# A minibinder against CRISPR-associated protein Cas2

The target is the bacterial CRISPR-associated protein Cas2, with the sequence: MKCYLIIYDLRKYGNYDALYEAIKSYGTWGKIAESTWAVVTSQSAAQIRDYLLRFLDNDDRLMVIKSGAEAAWKNTIAKNEWLKEQLIRV

The starting minibinder has the sequence: SSEVERIIRRGREEAAGYIEEARRLSPLAPPEDRREFSRILRRLLNRSLPGHAREAVEKGIDPEVVYSMAVDQARHLAKYIRRRLEEQQ

Backbone model:
Amino acid sequence: MKCYLIIYDLRKYGNYDALYEAIKSYGTWGKIAESTWAVVTSQSAAQIRDYLLRFLDNDDRLMVIKSGAEAAWKNTIAKNEWLKEQLIRV
Amino acid sequence: SSEVERIIRRGREEAAGYIEEARRLSPLAPPEDRREFSRILRRLLNRSLPGHAREAVEKGIDPEVVYSMAVDQARHLAKYIRRRLEEQQ
């Protein structure tokens, strides 16, 4: 299982309900900040991108990046314990 | 509980600022755009926001996460309207 950050910038008013459900469909997810989420999955970044593109407009921006073993954060929406478990490996 | 109620109130207050901005800007747009903005606003207020609250209760999702989604949608609506008005200049 790998943790990915999903970062988007919706250029038009999109279907937020469908996008949110698609991200939450990964089962293990956390909201980091505005337009930034984390998901845990065995899929690749490309597979996540291709899936999420179904719910985005052609002009929307999307980045999917695998988290590394090092991270730091402040005032994220997701709680510290969850972030430590998903982003920090010992 | 009172912590959930506090989070709900705070989220509504933050979203309300963006919703009020959207309401203030919408009349400046052409009639077709105003109709589009009204449909989006009605969906946000009557479906999306209540849906987020219901999901928090039913699925045990952290209310702060749920209301952050609502604030994000409201903020984007205000930004979307502002951008559309600028494109009409």

All structures and binding effects here are computed predictions that only experiments could confirm.

## Helices 2 and 3 opposite target Asp17 and Glu34

The S48N mutant, edited in the binder's helix 2, ranks lower than the starting design. Binder Ser48 hydrogen-bonds to target Asp17, whereas Asn48 finds no lasting partner. Farther along the helix, binder His52 leaves target Tyr20, and binder Glu55 loses its salt bridge to target Lys24. The longer amide probably fits poorly where a small hydroxyl sits. The starting design remains the current lead.

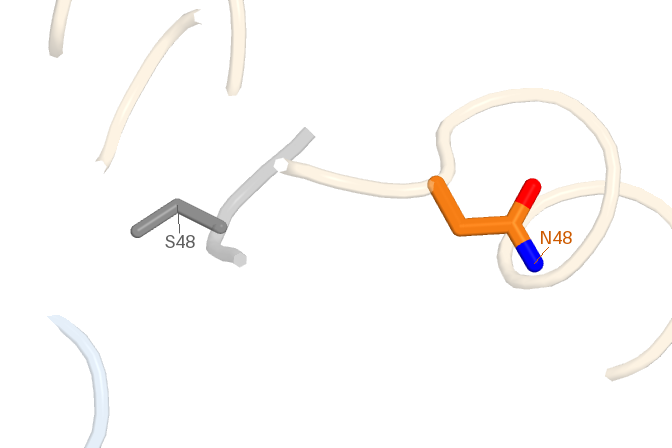
S48N with the old binder laid onto the new pose, the old side chain gray and the new one orange; target residues, blue in close-ups, are too distant to be drawn here. Throughout, dashed lines are the polar contacts of just the one model drawn; the text counts only contacts that most of the models share.

Combining S48Y with D72H in helix 3 is predicted to be strongly deleterious. The edits remove the serine that bonds to target Asp17 and the aspartate that pairs with target Lys31 beside target Glu34. The mutant cannot be placed reliably on Cas2, so its contacts are unknown and neither edit can be singled out.

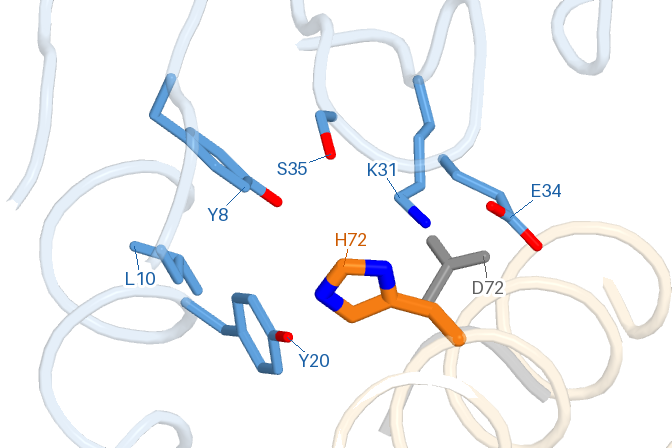
D72H among target Tyr8, Leu10, Tyr20, Lys31, Glu34 and Ser35.

The helix 3 pair S68E and D72Y is predicted to be neutral, and is not carried forward. Binder Glu68 still touches target Ile77, but gives up the serine's hydrogen bond to target Lys31 and brings a negative charge near target Glu34. Binder Tyr72 loses both the salt bridge to that lysine and the repulsion from that glutamate. It instead rests against target Tyr16 and Glu34 and hydrogen-bonds to target Ser35. Gains and losses may roughly cancel.

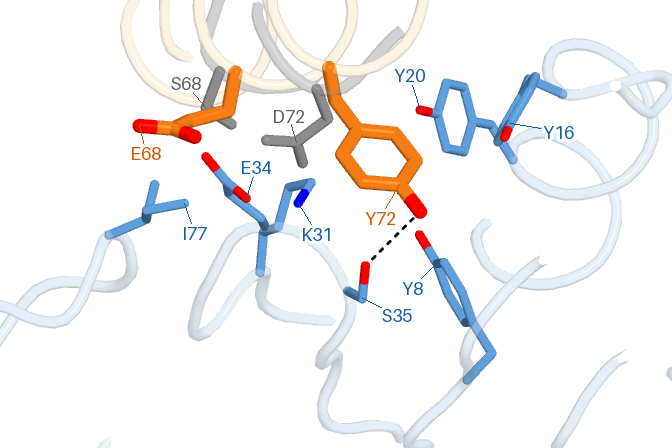
S68E and D72Y with target Tyr16, Lys31, Glu34, Ser35 and Ile77 among the surrounding residues.

## Polar contacts at target Lys24, Arg11 and Asp17

Together, E55R in helix 2 and R83Q in helix 3 are predicted to impair binding. In the current lead, binder Glu55 forms a salt bridge with target Lys24 while lying close to target Glu21. Binder Arg83 lies against target Arg11 and hydrogen-bonds to its backbone. Reversing one charge or shortening the other side chain could break these links, but the mutant's modelled position is too uncertain to tell.

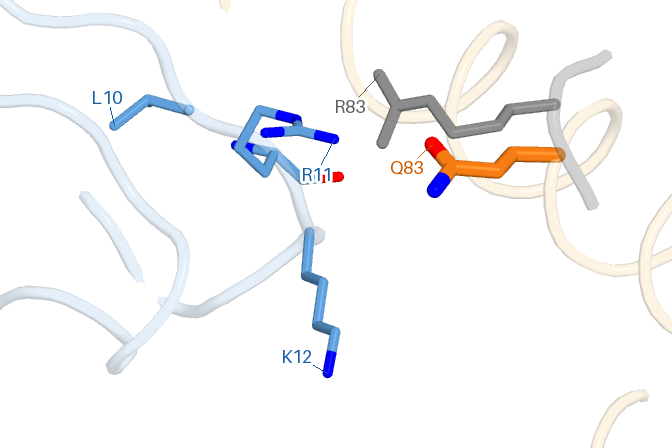
R83Q beside target Leu10, Arg11 and Lys12.

The mutant carrying S48V and R83E ranks far lower than the current lead. Valine has no hydroxyl to offer target Asp17. Glutamate might seem a good match for target Arg11 and Lys12, yet its side chain cannot donate a hydrogen bond to the backbone as arginine can. No dependable complex emerges, so both explanations remain inferences.

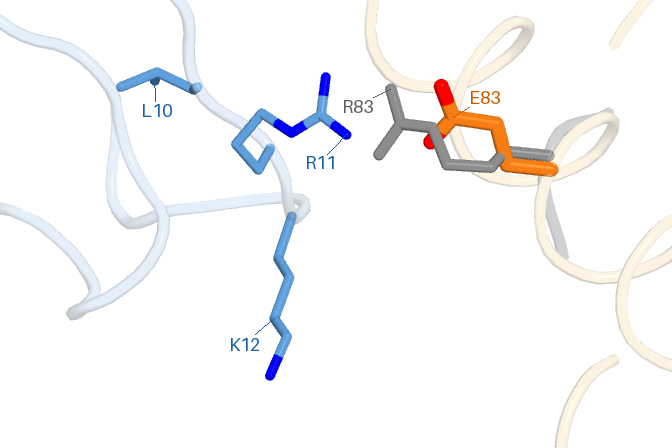
R83E near target Leu10, Arg11 and Lys12, with the mutant laid onto the earlier design's pose.

On its own, E55Y is predicted to be harmful. Binder Tyr55 lies against target Lys24 and Trp29, but the salt bridge is gone, and binder Val65 loses touch with target Lys31. Aromatic packing and relief from the like charge of target Glu21 apparently do not repay these losses.

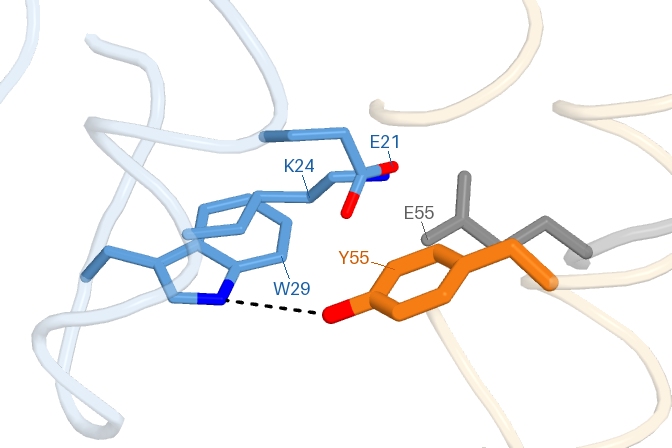
E55Y with target Glu21, Lys24 and Trp29.

E55N, at the same position, is inferior by the score. Asparagine is polar but uncharged and shorter than glutamate, so it may fail to reach target Lys24. The model offers no trustworthy arrangement in which to check this.

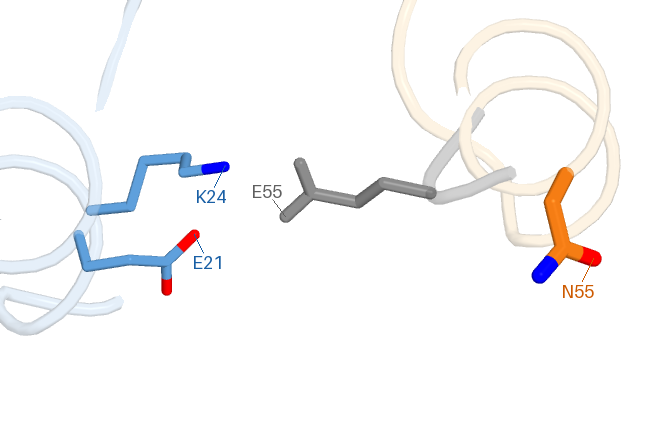
E55N near target Glu21 and Lys24, with the mutant laid onto the earlier design's pose.

R43H, in helix 2, is predicted to improve binding, and this mutant becomes the current lead. Binder Arg43 forms a salt bridge with target Asp17, and His43 replaces it with a hydrogen bond, while binder His52 stops leaning on target Tyr20. A compact, less flexible side chain may suit an aspartate that also engages binder Ser48, although the contacts alone do not explain why the exchange is favorable.

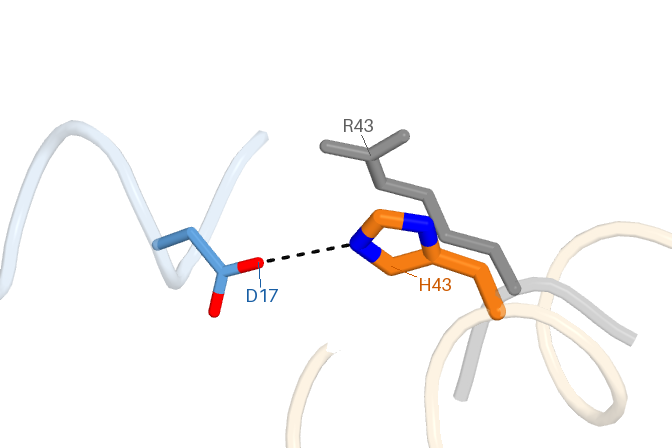
R43H next to target Asp17.

## The flanks of the interface and the binder's N terminus

With His43 in place, E55Q and H76Q together rank about level with the current lead and are not retained. Binder Gln55 hydrogen-bonds to both target Glu21 and Lys24, keeping a link to the lysine without repelling the glutamate. In helix 3, binder Gln76 still touches target Leu10 and Tyr16, but lacks the histidine's hydrogen bonds to them and its packing against target Tyr13.

Elsewhere, a backbone hydrogen bond appears between binder Met69 and target Tyr20, and target Glu34 gains contact with binder Val71 while losing its salt bridge to binder Arg75. Both edits may be harmless, or one may offset the other.

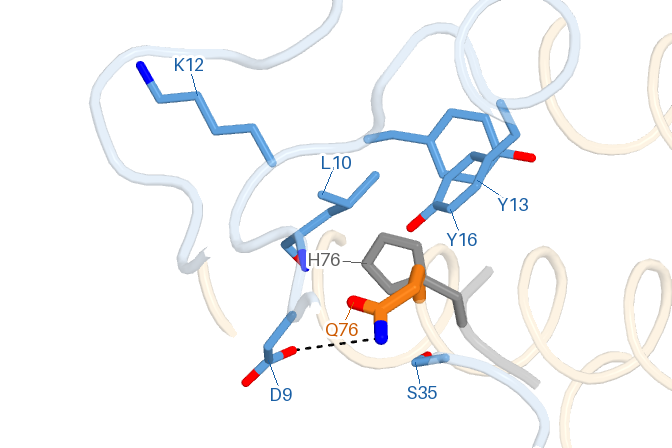
H76Q among target Asp9, Leu10, Lys12, Tyr13, Tyr16 and Ser35.

S2P, at the start of helix 1, is predicted to be neutral and is left behind. Neither serine nor proline makes a persistent contact with Cas2 here. Proline is generally tolerated in the first turn of a helix, which may explain the indifference.

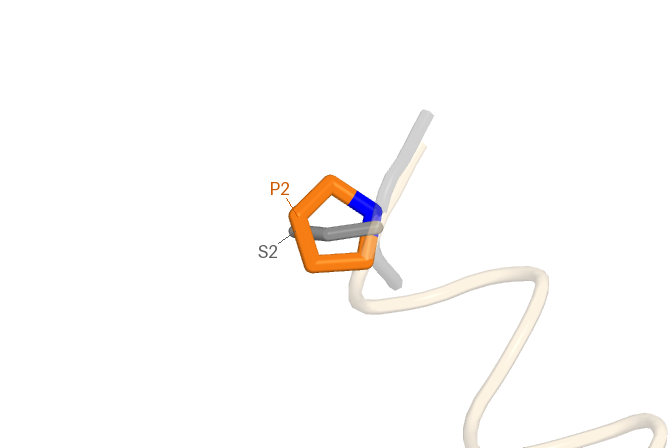
S2P, with no target residue near enough to be drawn.

The pair E55R and R83Q, now made alongside His43, is predicted to be strongly harmful. This time the new contacts can be read. Binder Arg55 forms a salt bridge with target Glu21 but sits near the like charge of target Lys24, the reverse of the glutamate's situation. Binder Gln83 only grazes target Arg11 and loses the hydrogen bond to its backbone. Removing the repulsion between the two arginines and restoring binder His52 against target Tyr20 apparently fail to compensate. How the cost divides between the edits is unknown.

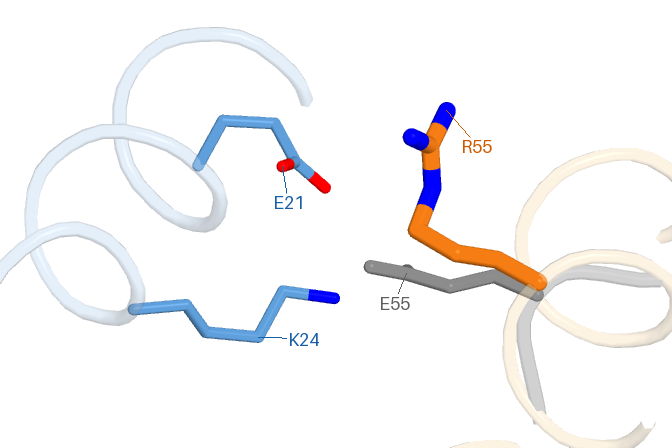
E55R with target Glu21 and Lys24.

Made on the His43 design, S48N ranks lower than the current lead. Binder Asn48 scarcely reaches target Asp17, and binder His43 also loses its hydrogen bond to that residue. Binder Leu77 parts from target Tyr13, although binder His52, Val71 and His76 gain packing against target Tyr20, Glu34 and Lys12, respectively. The same outcome in two backgrounds suggests that serine's size and hydrogen-bond geometry matter more here than polarity alone.

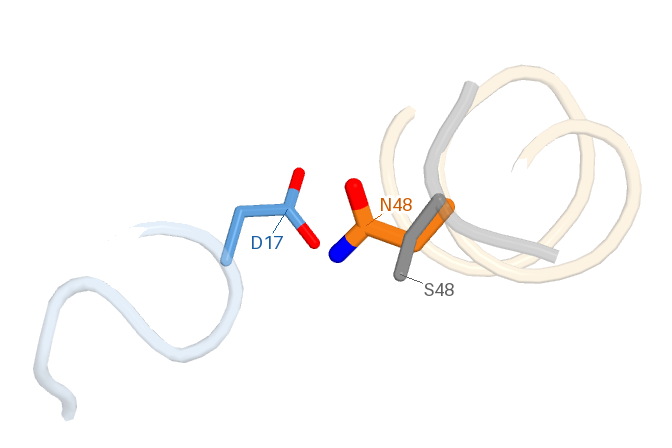
S48N beside target Asp17.

## Charged positions around the binding face

E14R in helix 1 and K79R in helix 3 are together predicted to be strongly beneficial, and both join His43 in the current lead. Neither binder position holds a steady contact with Cas2 before or after the change. At the interface, binder Met69 gains a backbone hydrogen bond with target Tyr20, and binder Val71 settles against target Glu34, which loses its salt bridge to binder Arg75.

The same shifts accompany the neutral E55Q and H76Q mutant, so the contacts do not account for the gain. The more positive net charge or an effect on the binder's own fold might contribute, and neither edit can take the credit alone.

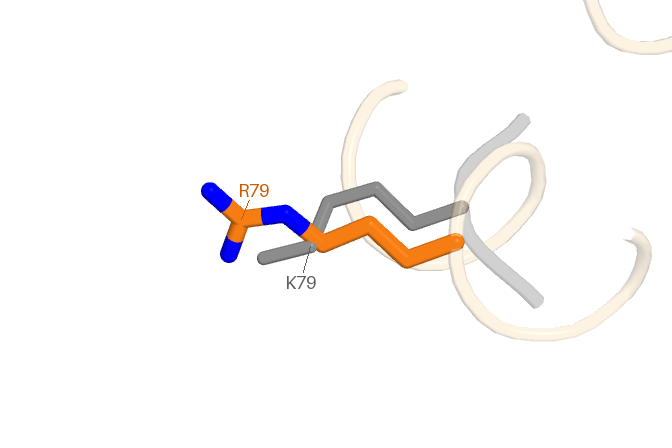
The binder's K79R edit, with no target residue close enough to appear.

E55V is far inferior to the current lead by the score. Binder Val55 hardly meets target Lys24, so the salt bridge disappears with little to replace it. A backbone hydrogen bond that the current lead makes between binder Gln73 and target Tyr13 is also lost. Valine is short, nonpolar and less suited to a helix than glutamate. Taken with the other edits here, this suggests a need for a long side chain that can accept a hydrogen bond from the lysine.

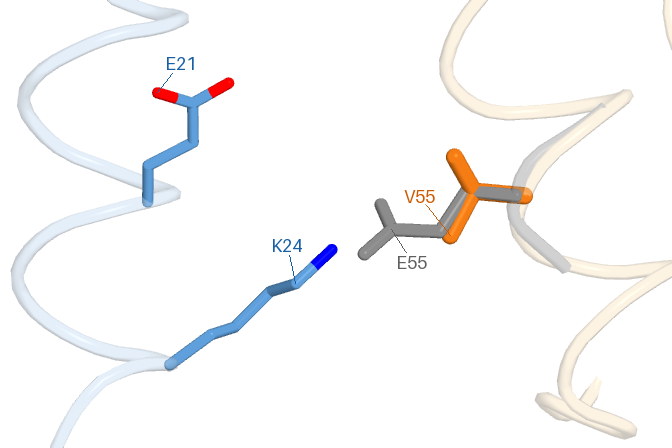
E55V opposite target Glu21 and Lys24.

## The middle of helix 3

D72P is predicted to impair binding. In the current lead, binder Asp72 has different partners than at the start, hydrogen-bonding to target Tyr8, Tyr20 and Ser35 while still touching target Glu34. Proline keeps only that last contact. Binder Ser68 also loses its packing against target Lys31 and Ile77, and binder His43 releases target Asp17. A new hydrogen bond from binder Gln73 to that aspartate and a restored salt bridge from binder Arg75 to target Glu34 seem insufficient. Since tyrosine is tolerated here alongside S68E, the cost probably reflects proline's lack of polar contacts, its strain on the helix, or both.

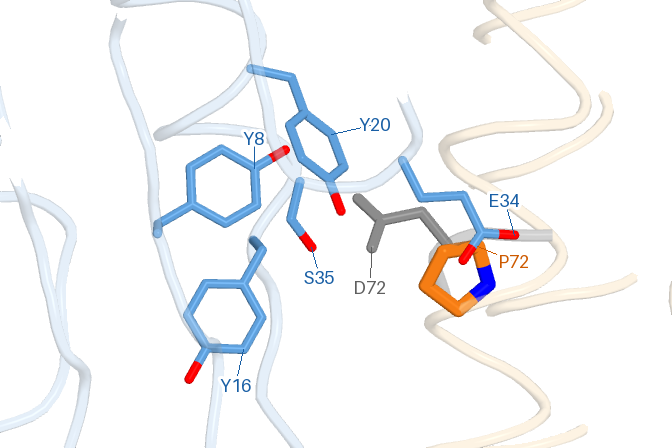
D72P among target Tyr8, Tyr16, Tyr20, Glu34 and Ser35.

The mutant combining S68Y and Q73K ranks far lower than the current lead. Binder Ser68 hydrogen-bonds to target Lys31 and nestles against target Ile77, while binder Gln73 lies on target Tyr16 and Tyr20. A bulky ring may crowd the first site, and a charge may be hard to bury in the second. The predicted complex is too uncertain to confirm either idea.

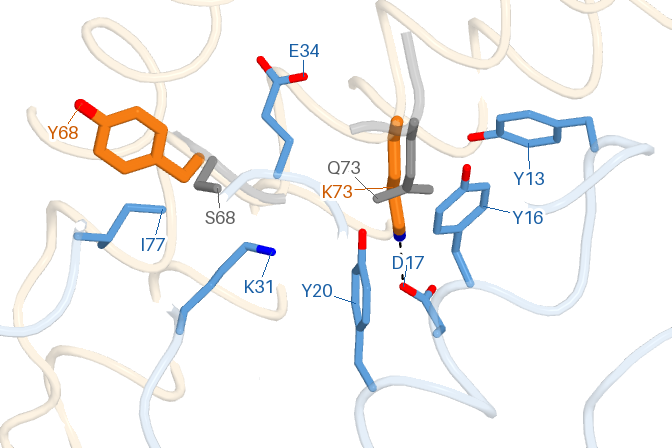
S68Y and Q73K with target Tyr13, Tyr16, Asp17, Tyr20, Lys31, Glu34 and Ile77.

## The interface as a whole

The best design carries R43H, E14R and K79R, ranks far higher than the starting design, and has a confidently predicted interface. Its sequence is: SSEVERIIRRGRERAAGYIEEARRLSPLAPPEDRREFSRILRHLLNRSLPGHAREAVEKGIDPEVVYSMAVDQARHLARYIRRRLEEQQ

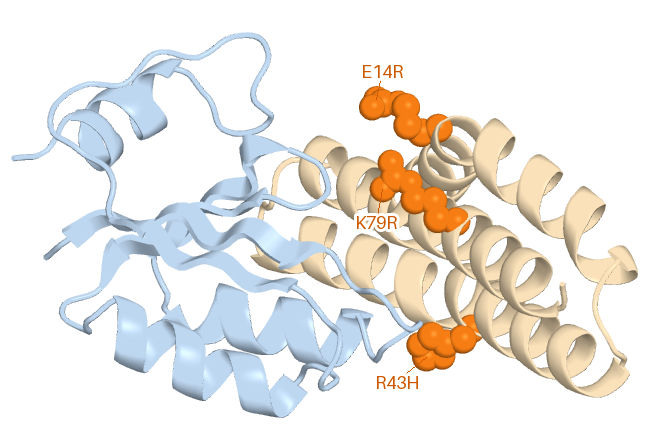
The final complex, with Cas2 pale blue, the binder pale orange and the side chains that differ from the start as orange spheres.

The predictions favor a binder that lays helix 3 across the aromatic surface of Cas2. Binder Ile61, Val65 and Met69 supply nonpolar packing around target Trp29, Lys31, Trp37 and Tyr20. Binder Gln73, His76, Leu77 and Tyr80, helped by Ile40 from helix 2, cover the patch around target Tyr13 and Tyr16. Most of these positions are never edited, so their importance is inferred from the structure, as is that of the salt bridge from binder Asp62 to target Lys79.

Around this core, the predictions favor polar side chains of the appropriate reach. Target Asp17 is best served by binder Ser48 and by histidine rather than arginine at position 43. Target Lys24 is well matched by binder Glu55, with glutamine a possible substitute seen only in a paired edit. Binder position 72 appears to need a hydrogen-bonding side chain compatible with a helix. Binder Arg14 and Arg79 are favored as a pair, although neither has a steady partner on the target.

The predictions argue against asparagine at binder position 48, against tyrosine, asparagine or valine at 55, and against proline at 72. On the weaker evidence of paired edits, they also discourage tyrosine or valine at 48, arginine at 55, tyrosine at 68 with lysine at 73, and replacing binder Arg83, which reaches the backbone of target Arg11.